# Designing a minibinder against a gamma-glutamylcyclotransferase family protein

The target was a gamma-glutamylcyclotransferase family protein from Rhabditida.

Target sequence: MENNIYVFVYGTLKKNEPNNHVISDTKTGCHEFISSAKTIPKYTLVVGTKFNIPFCLEIKNKGNQIVGEVYKIDSKKLEVLDELEGYPKFYTRKLIDVICEDGNILKAWIYLLPKYGDEFLKEVSEEMICYSSKGSHGREYVTRSQREERDRNYRLRENPLYYVGLGQDV

Starting binder: MTEIQRIILEILEKYDDPDQYLDAIEALQELEENDPNLTKEDEKLIEEMIFFVFFLYRERHFEKNQ

Here is the predicted structure of the unmutated complex.
Amino acid sequence: MENNIYVFVYGTLKKNEPNNHVISDTKTGCHEFISSAKTIPKYTLVVGTKFNIPFCLEIKNKGNQIVGEVYKIDSKKLEVLDELEGYPKFYTRKLIDVICEDGNILKAWIYLLPKYGDEFLKEVSEEMICYSSKGSHGREYVTRSQREERDRNYRLRENPLYYVGLGQDV
Amino acid sequence: MTEIQRIILEILEKYDDPDQYLDAIEALQELEENDPNLTKEDEKLIEEMIFFVFFLYRERHFEKNQ
Repeated sequence: MENNIYVFVYGTLKKNEPNNHVISDTKTGCHEFISSAKTIPKYTLVVGTKFNIPFCLEIKNKGNQIVGEVYKIDSKKLEVLDELEGYPKFYTRKLIDVICEDGNILKAWIYLLPKYGDEFLKEVSEEMICYSSKGSHGREYVTRSQREERDRNYRLRENPLYYVGLGQDV
Repeated sequence: MTEIQRIILEILEKYDDPDQYLDAIEALQELEENDPNLTKEDEKLIEEMIFFVFFLYRERHFEKNQ
């Protein structure tokens, strides 16, 4: 019986955030909420893209300790999260120290966006320490039902450049 | 249509199956990393398409779980 696997989540996977059900789904593995926590390493947490997705970035000599949540999970749930995050082709992950509310330090996996360009950085939100989908950044996460309303224009997939470039019009 | 726009469309057509979207992302990342003549507008477009394809990939997973 090995394996205390901990994951630190900082975005839409947090409790009371739009995608928490991915962690809590008992059909895809086991989970236990441990604590609110803060990263010991520093990261740049922003909201980016027209879909208002939160990202943690590694930017040398920048960032803050990030407030989020630690869950204990099994290896099956870790595989589900890796698939959801497109690891390793899109996100990477690191095992880092996080400090829980009781002062206990755990090693937990964090997903990080490893590749981004200067133009992406120009258009992200202000840096934050704690994400909320309805936070003051003014960039509310677009829920599945809101996407379904917008999906009437989804048939522009033969012209995906117009969909991305014309996000306001589609 | 610019040359970069045509290349992007060719990548997306090649990897049009949702099961291939991570391969599309990899191809777009390679395009951005390896083409020395990209304008800032080209880089922005490539990055927007990478995030768009990931958005569609992730939406596919949520659909399976809901």

Every structure and binding outcome here was predicted by computer, and none was measured.

## Candidate 1

We began with Asp16 to Asn and Phe62 to Asn, and predicted binding ended up about where it started. Binder position 16, in a loop, made no lasting contact either way. Position 62, on helix 3, traded packing against the target's Leu84 for hydrogen bonds to Asn19 and His21, perhaps an even exchange. The starting binder remained our working design.

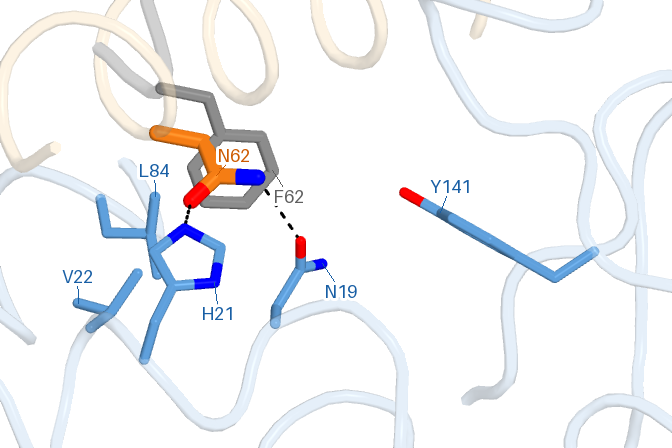
Phe62 to Asn near target Asn19, His21 and Leu84, with the old side chain gray, the new one orange and target residues blue. Each close-up shows one of several predicted models, with close polar atoms joined by dashes; the discussion ignores those that don't recur across predictions.

## Candidate 2

Leu22 to His with Phe51 to Trp brought a large loss of predicted affinity. No reliable bound arrangement emerged, so only the old contacts could guide us. The binder's Leu22 had rested against target Gly86 and Lys89, and its Phe51 among Thr49, Phe55, Phe90, Leu113 and Phe120. Tryptophan may have been too bulky for that pocket, although histidine could share the blame.

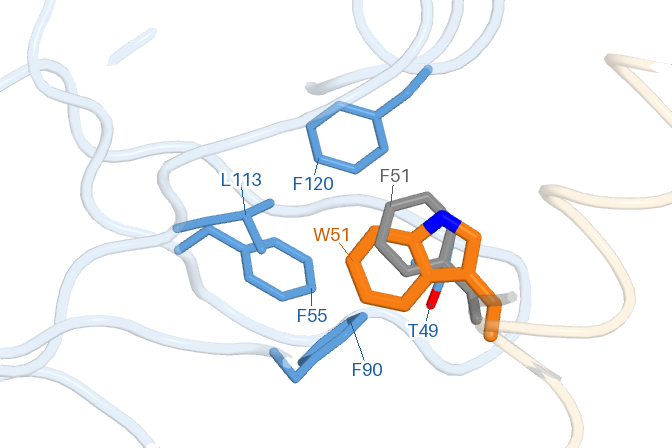
Phe51 to Trp amid target Thr49, Phe55, Phe90, Leu113 and Phe120.

## Candidate 3

Following Phe51 to Ser and Tyr57 to Phe, modelled binding was severely impaired. Again, the binder could not be placed with confidence. Serine would leave the oily pocket mostly empty, while phenylalanine lacks the hydroxyl with which the binder's Tyr57 presumably bonded to the target's Glu83 backbone. Either could have mattered.

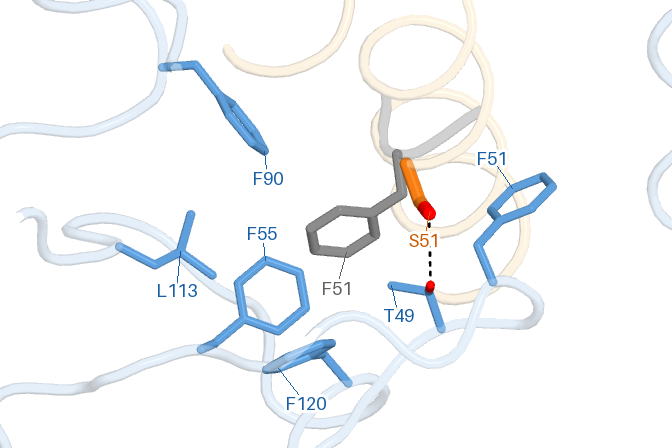
Phe51 to Ser amid target Phe55, Phe90, Leu113 and Phe120.

## Candidate 4

With Lys44 to Arg and Phe54 to Met installed, the binder was predicted to be roughly equivalent. On helix 3, arginine preserved the salt bridge to the target's Glu123. Methionine lost target Tyr91 but still lay against Glu85 and Phe90, suggesting that a long hydrophobic chain could stand in for the ring. We carried neither change forward.

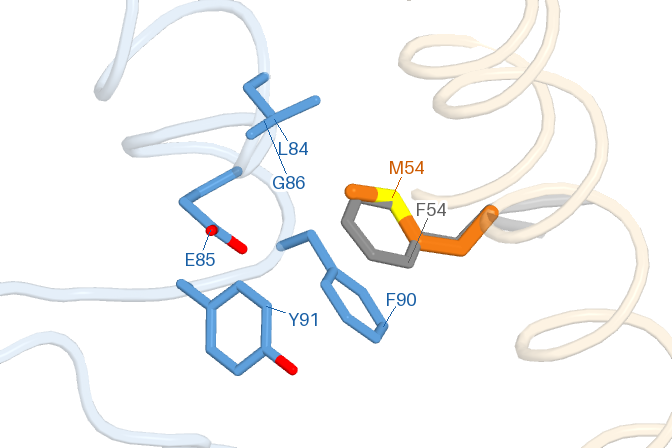
Phe54 to Met beside target Glu85, Phe90 and Tyr91.

## Candidate 5

After Lys44 to Tyr and Ile50 to Phe, computed affinity was lower. Tyrosine replaced the salt bridge to the target's Glu123 with a hydrogen bond, and the larger side chain at binder position 50 still met only target Phe90. Losing a positive charge beside an acidic patch was one plausible cost.

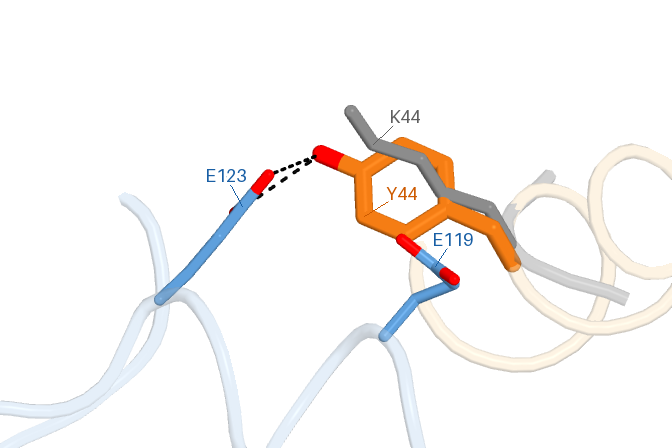
Lys44 to Tyr beside target Glu119 and Glu123.

## Candidate 6

As for Glu47 to Gln and Phe52 to Val, the binder ended up with better predicted binding. Glutamine kept the hydrogen bond to the target's Gly117 backbone, lost the one to Phe120, and removed a negative charge near acidic residues. Valine gave up target Pro160 but held Phe51 and Tyr163. The binder's Tyr21 and Leu56 now reached target Leu156, so the smaller side chain may have let its neighbors settle closer. This pair became the working design.

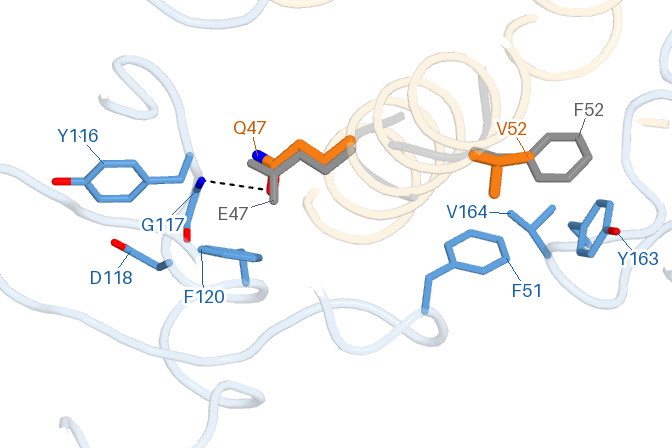
Phe52 to Val and Glu47 to Gln near target Phe51, Gly117, Phe120 and Tyr163.

## Candidate 7

Gln5 to Met, Ile50 to Met and Arg58 to Tyr produced a steep drop in predicted affinity. Binder position 5, on helix 1, lost the target's Leu166, and position 50 now only grazed Phe90. Tyr58 kept target Leu84 and added Asn19 and a hydrogen bond to Thr12. Thinner hydrophobic packing may have outweighed those additions.

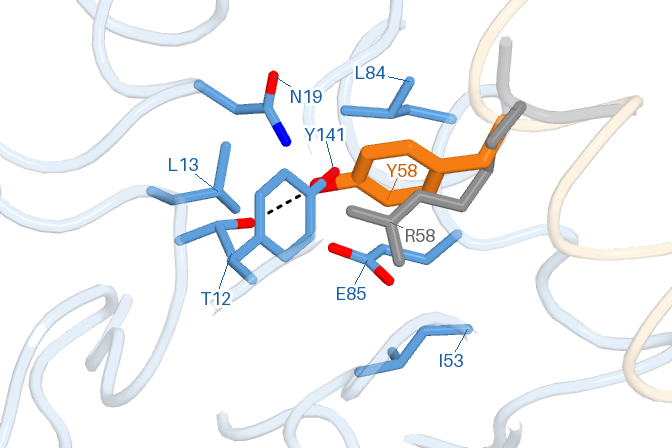
Arg58 to Tyr near target Thr12, Asn19 and Leu84.

## Candidate 8

Following Phe55 to Tyr and Arg58 to Gln, the complex showed improved binding in the prediction. The binder's Phe55 had touched only the target's Phe51. Tyrosine also reached Ile53, Val142 and Arg147, and hydrogen-bonded to the Val142 backbone. Glutamine stayed against target Leu84 and bonded to its backbone too. Both side chains had found main-chain partners, which probably helped anchor helix 3, and both entered the working design.

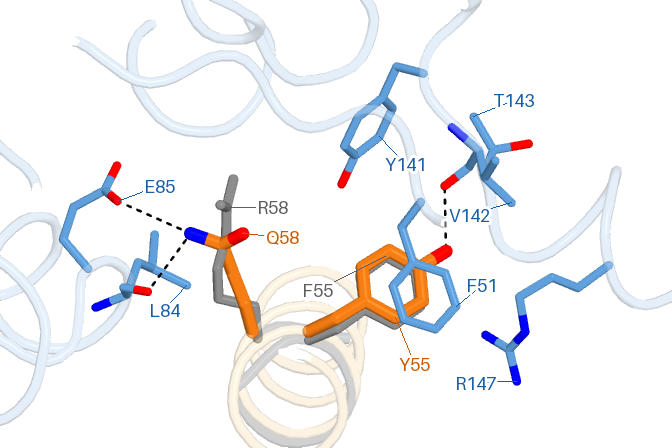
Phe55 to Tyr and Arg58 to Gln near target Phe51, Leu84, Val142 and Arg147.

## Candidate 9

With Leu9 to Thr and Glu59 to Asp in place, we had a binder of comparable predicted strength. Threonine, on helix 1, merely brushed the target's Pro160 and Leu161, whereas leucine had packed against Leu161 and Leu166. Aspartate retained the salt bridges to target Arg144 and Arg147, so charge there seemed to matter more than length. The working design stood.

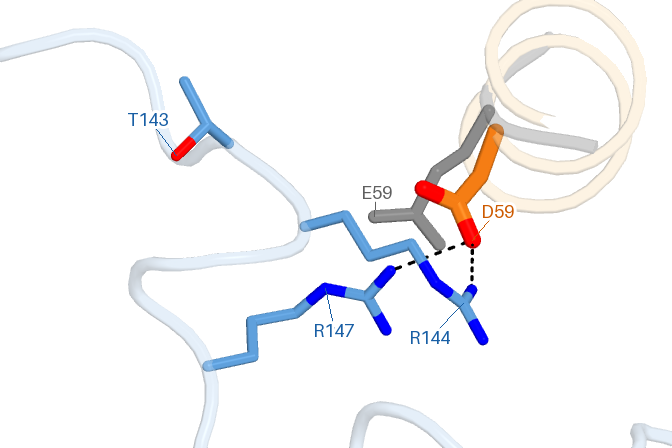
Glu59 to Asp beside target Arg144 and Arg147.

## Candidate 10

After Gln47 to Thr, Phe54 to Asn and Tyr55 to Ile, predicted affinity was far lower. No dependable complex formed in the model. The old side chains had supplied hydrogen bonds to the target's Gly117 and Val142 backbones, plus aromatic packing on Phe90 and Tyr91. Removing both rings was probably costly, but we could not separate the changes.

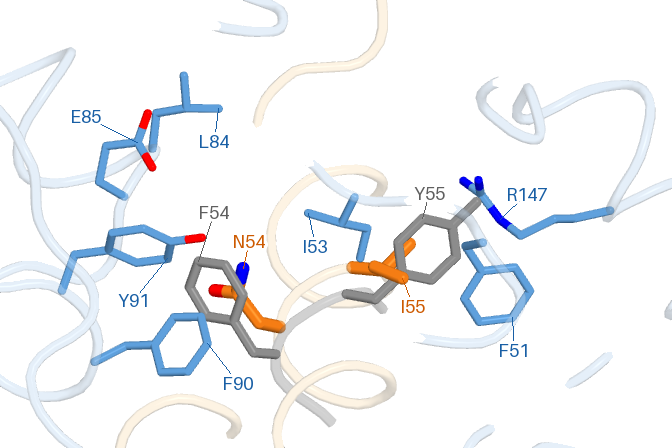
Tyr55 to Ile and Phe54 to Asn near target Phe51, Phe90, Tyr91 and Arg147.

## Candidate 11

Turning to Gln29 to His, His61 to Tyr and Phe62 to Ile, the binder came out with stronger predicted binding. The binder's His61 had lacked a steady partner, whereas tyrosine lay against target Val80, Glu83 and Leu84 and hydrogen-bonded to Glu83. Isoleucine kept Leu84 but lost Val22. On helix 2, His29 exchanged a bond to the target's Lys89 backbone for packing on Lys115. The tyrosine's added surface was an appealing explanation, though untested alone. All three joined the working design.

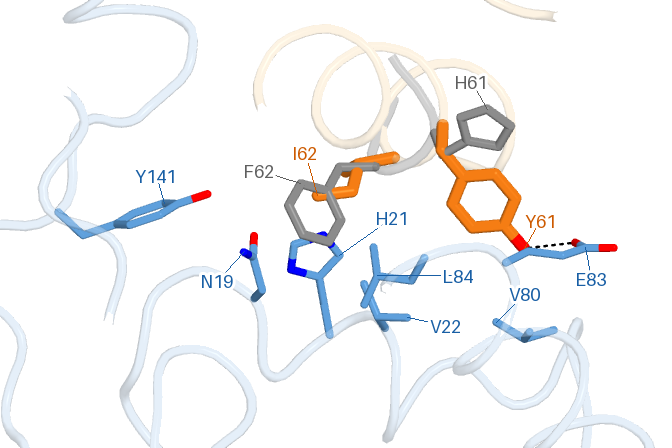
Phe62 to Ile and His61 to Tyr near target Val22, Val80, Glu83 and Leu84.

## Candidate 12

Ile8 to Val with Met49 to Val left predicted affinity near parity. Binder position 8 had no persistent contact before or after, and position 49 still sat against the target's Val164. A smaller hydrophobic side chain apparently sufficed at both, and we kept the working design.

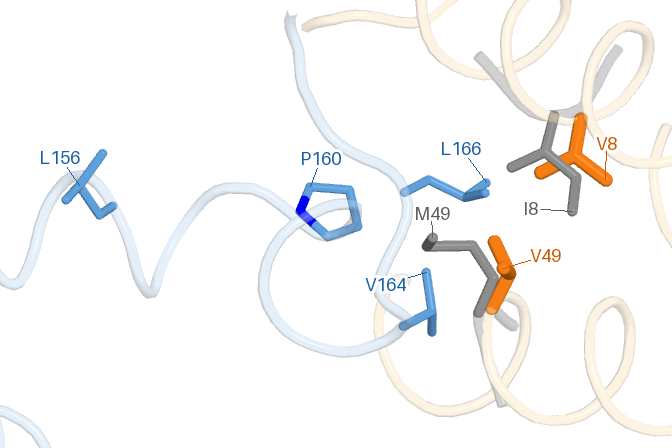
Met49 to Val and Ile8 to Val near target Pro160, Val164 and Leu166.

## Candidate 13

Following Lys44 to Leu, Val52 to Ser and Phe54 to Ser, computed binding was badly impaired. Leucine forfeited the salt bridge to the target's Glu123. Ser52 lost target Tyr163, and Ser54 lost Glu85 and Tyr91. Small polar side chains likely covered these aromatic surfaces poorly, though the missing charge may also have contributed.

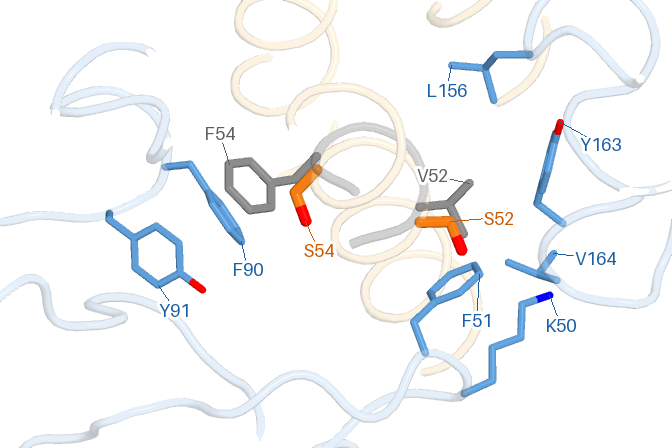
Val52 to Ser and Phe54 to Ser near target Phe51, Phe90, Tyr91 and Tyr163.

## Candidate 14

With Asp16 to Gln, Phe51 to Ile and Phe54 to Val installed, the binder was predicted to be greatly inferior. Glutamine moved against the target's Arg157, but isoleucine missed target Phe55 and Leu113, and valine retained only Phe90. Helix 2 also shed contacts. Hydrophobicity alone seemed insufficient, since these short, branched side chains could not reach as far as the rings.

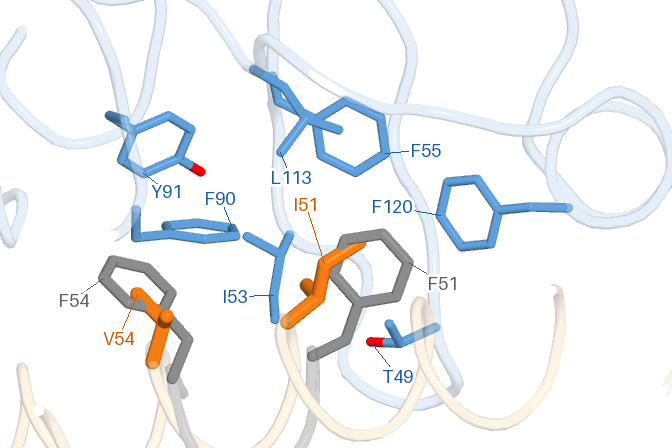
Phe51 to Ile and Phe54 to Val amid target Phe55, Phe90, Tyr91 and Leu113.

## Candidate 15

After Leu9 to Phe, Gln47 to Arg and Gln58 to Asn, expected affinity fell. The binder's Phe9 met the same target residues as leucine, and Arg47 added packing and a backbone hydrogen bond at target Lys115. The shorter Asn58 kept its bond to the target's Leu84 backbone but lost the packing there and a hydrogen bond to Glu85. That lost reach might explain the decline, as might placing arginine beside a lysine.

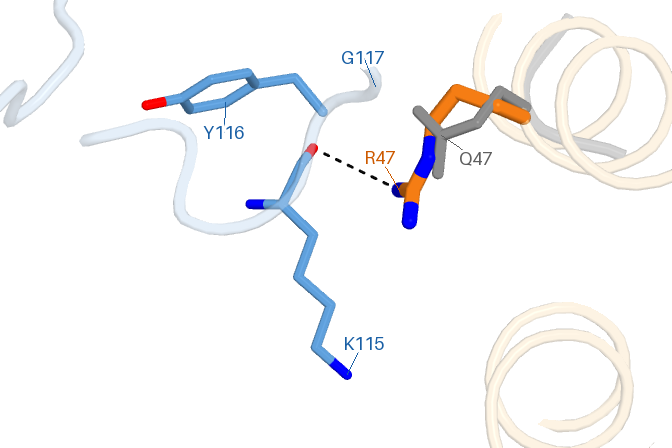
Gln47 to Arg beside target Lys115, Tyr116 and Gly117.

## Candidate 16

As for Leu9 to Met and Asp16 to Gly, the binder was predicted to bind about as well as before. Methionine covered the target's Pro160 and Leu161 as leucine had, and the binder's loop position 16 still only skimmed Arg157. Both positions appeared tolerant, and neither change was adopted.

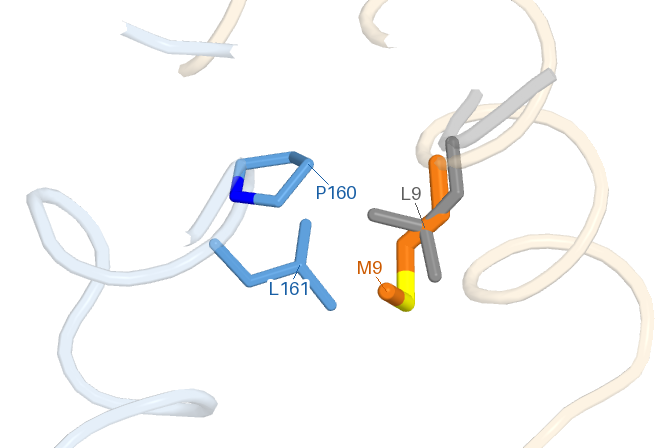
Leu9 to Met beside target Pro160 and Leu161.

## Candidate 17

Gln47 to Met, Phe54 to Asn and Glu59 to Ser gave a loss of predicted affinity. Methionine added contact with the target's Lys115, but asparagine lost Glu85 and Tyr91. Serine replaced the salt bridge to target Arg147 with a hydrogen bond and no longer touched Arg144. Reduced packing and lost charge pairing could both have contributed.

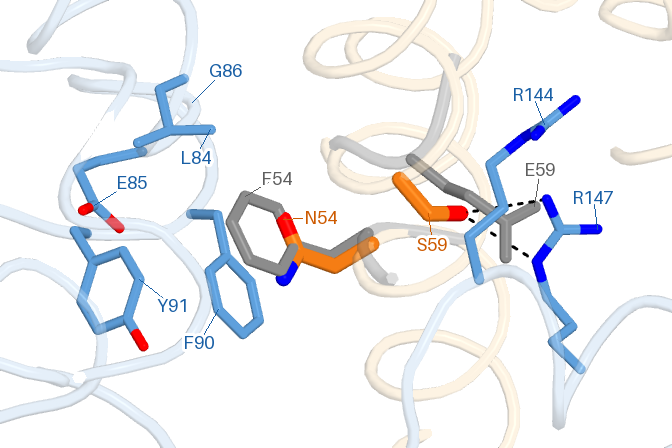
Phe54 to Asn and Glu59 to Ser near target Phe90, Tyr91, Arg144 and Arg147.

## Candidate 18

Following Asp23 to Ser, Glu48 to Ile and Phe51 to Asp, modelled binding was much weaker. Serine, on helix 2, lost the salt bridge to the target's Lys89. Isoleucine removed a likely repulsion with target Glu123 and touched Val164. Aspartate, however, kept only Thr49 from the whole pocket. Putting a charge in that hydrophobic site probably overwhelmed any benefit.

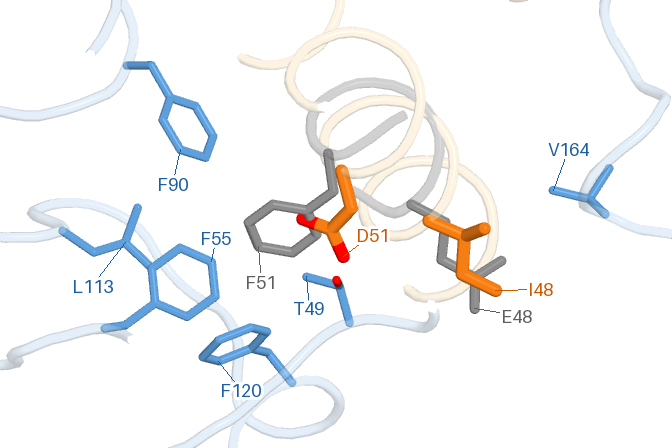
Phe51 to Asp and Glu48 to Ile near target Thr49, Phe55, Phe90 and Val164.

## What the predictions favor

The best design overall was candidate 11, which also carried the changes from candidates 6 and 8. It had a confidently modelled interface and was predicted to bind far better than the starting binder.

Final binder: MTEIQRIILEILEKYDDPDQYLDAIEALHELEENDPNLTKEDEKLIQEMIFVVFYLYQERYIEKNQ

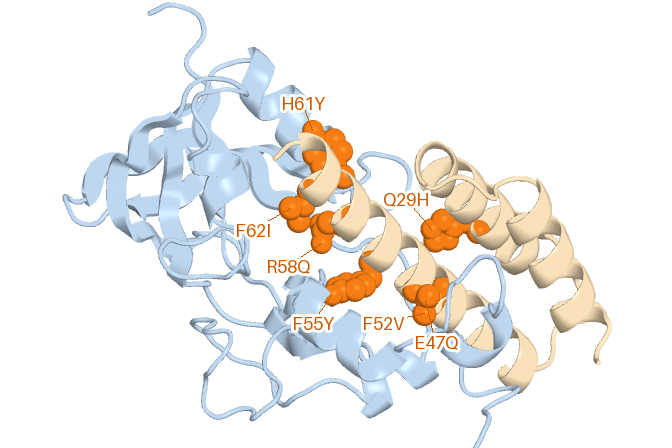
The final complex, with the target pale blue, the binder pale orange and side chains that differ from the start as orange spheres.

Changes always came in groups, so lessons about single positions remained inferences. Helix 3 carried most of the interface. The predictions favored phenylalanine at binder position 51, filling the pocket of target Phe55, Phe90, Leu113 and Phe120. They favored phenylalanine or methionine at 54, and a compact hydrophobic residue at 52, beside target Phe51 and Tyr163.

Around that core, they favored side chains that both packed and hydrogen-bonded: the binder's Tyr55 reaching the target's Val142 backbone, Gln58 at Leu84 and Glu85, and Tyr57 and Tyr61 at Glu83. Binder position 47 did best with glutamine. Complementary charges also appeared useful, with a basic residue at 44 facing target Glu123 and acidic ones at 59 and 23 facing Arg147 and Lys89. Binder positions 8, 9, 16, 49 and 62 allowed some variation.

The predictions argued against replacing the binder's Phe51, putting short or polar side chains at 54, or stripping away those salt bridges.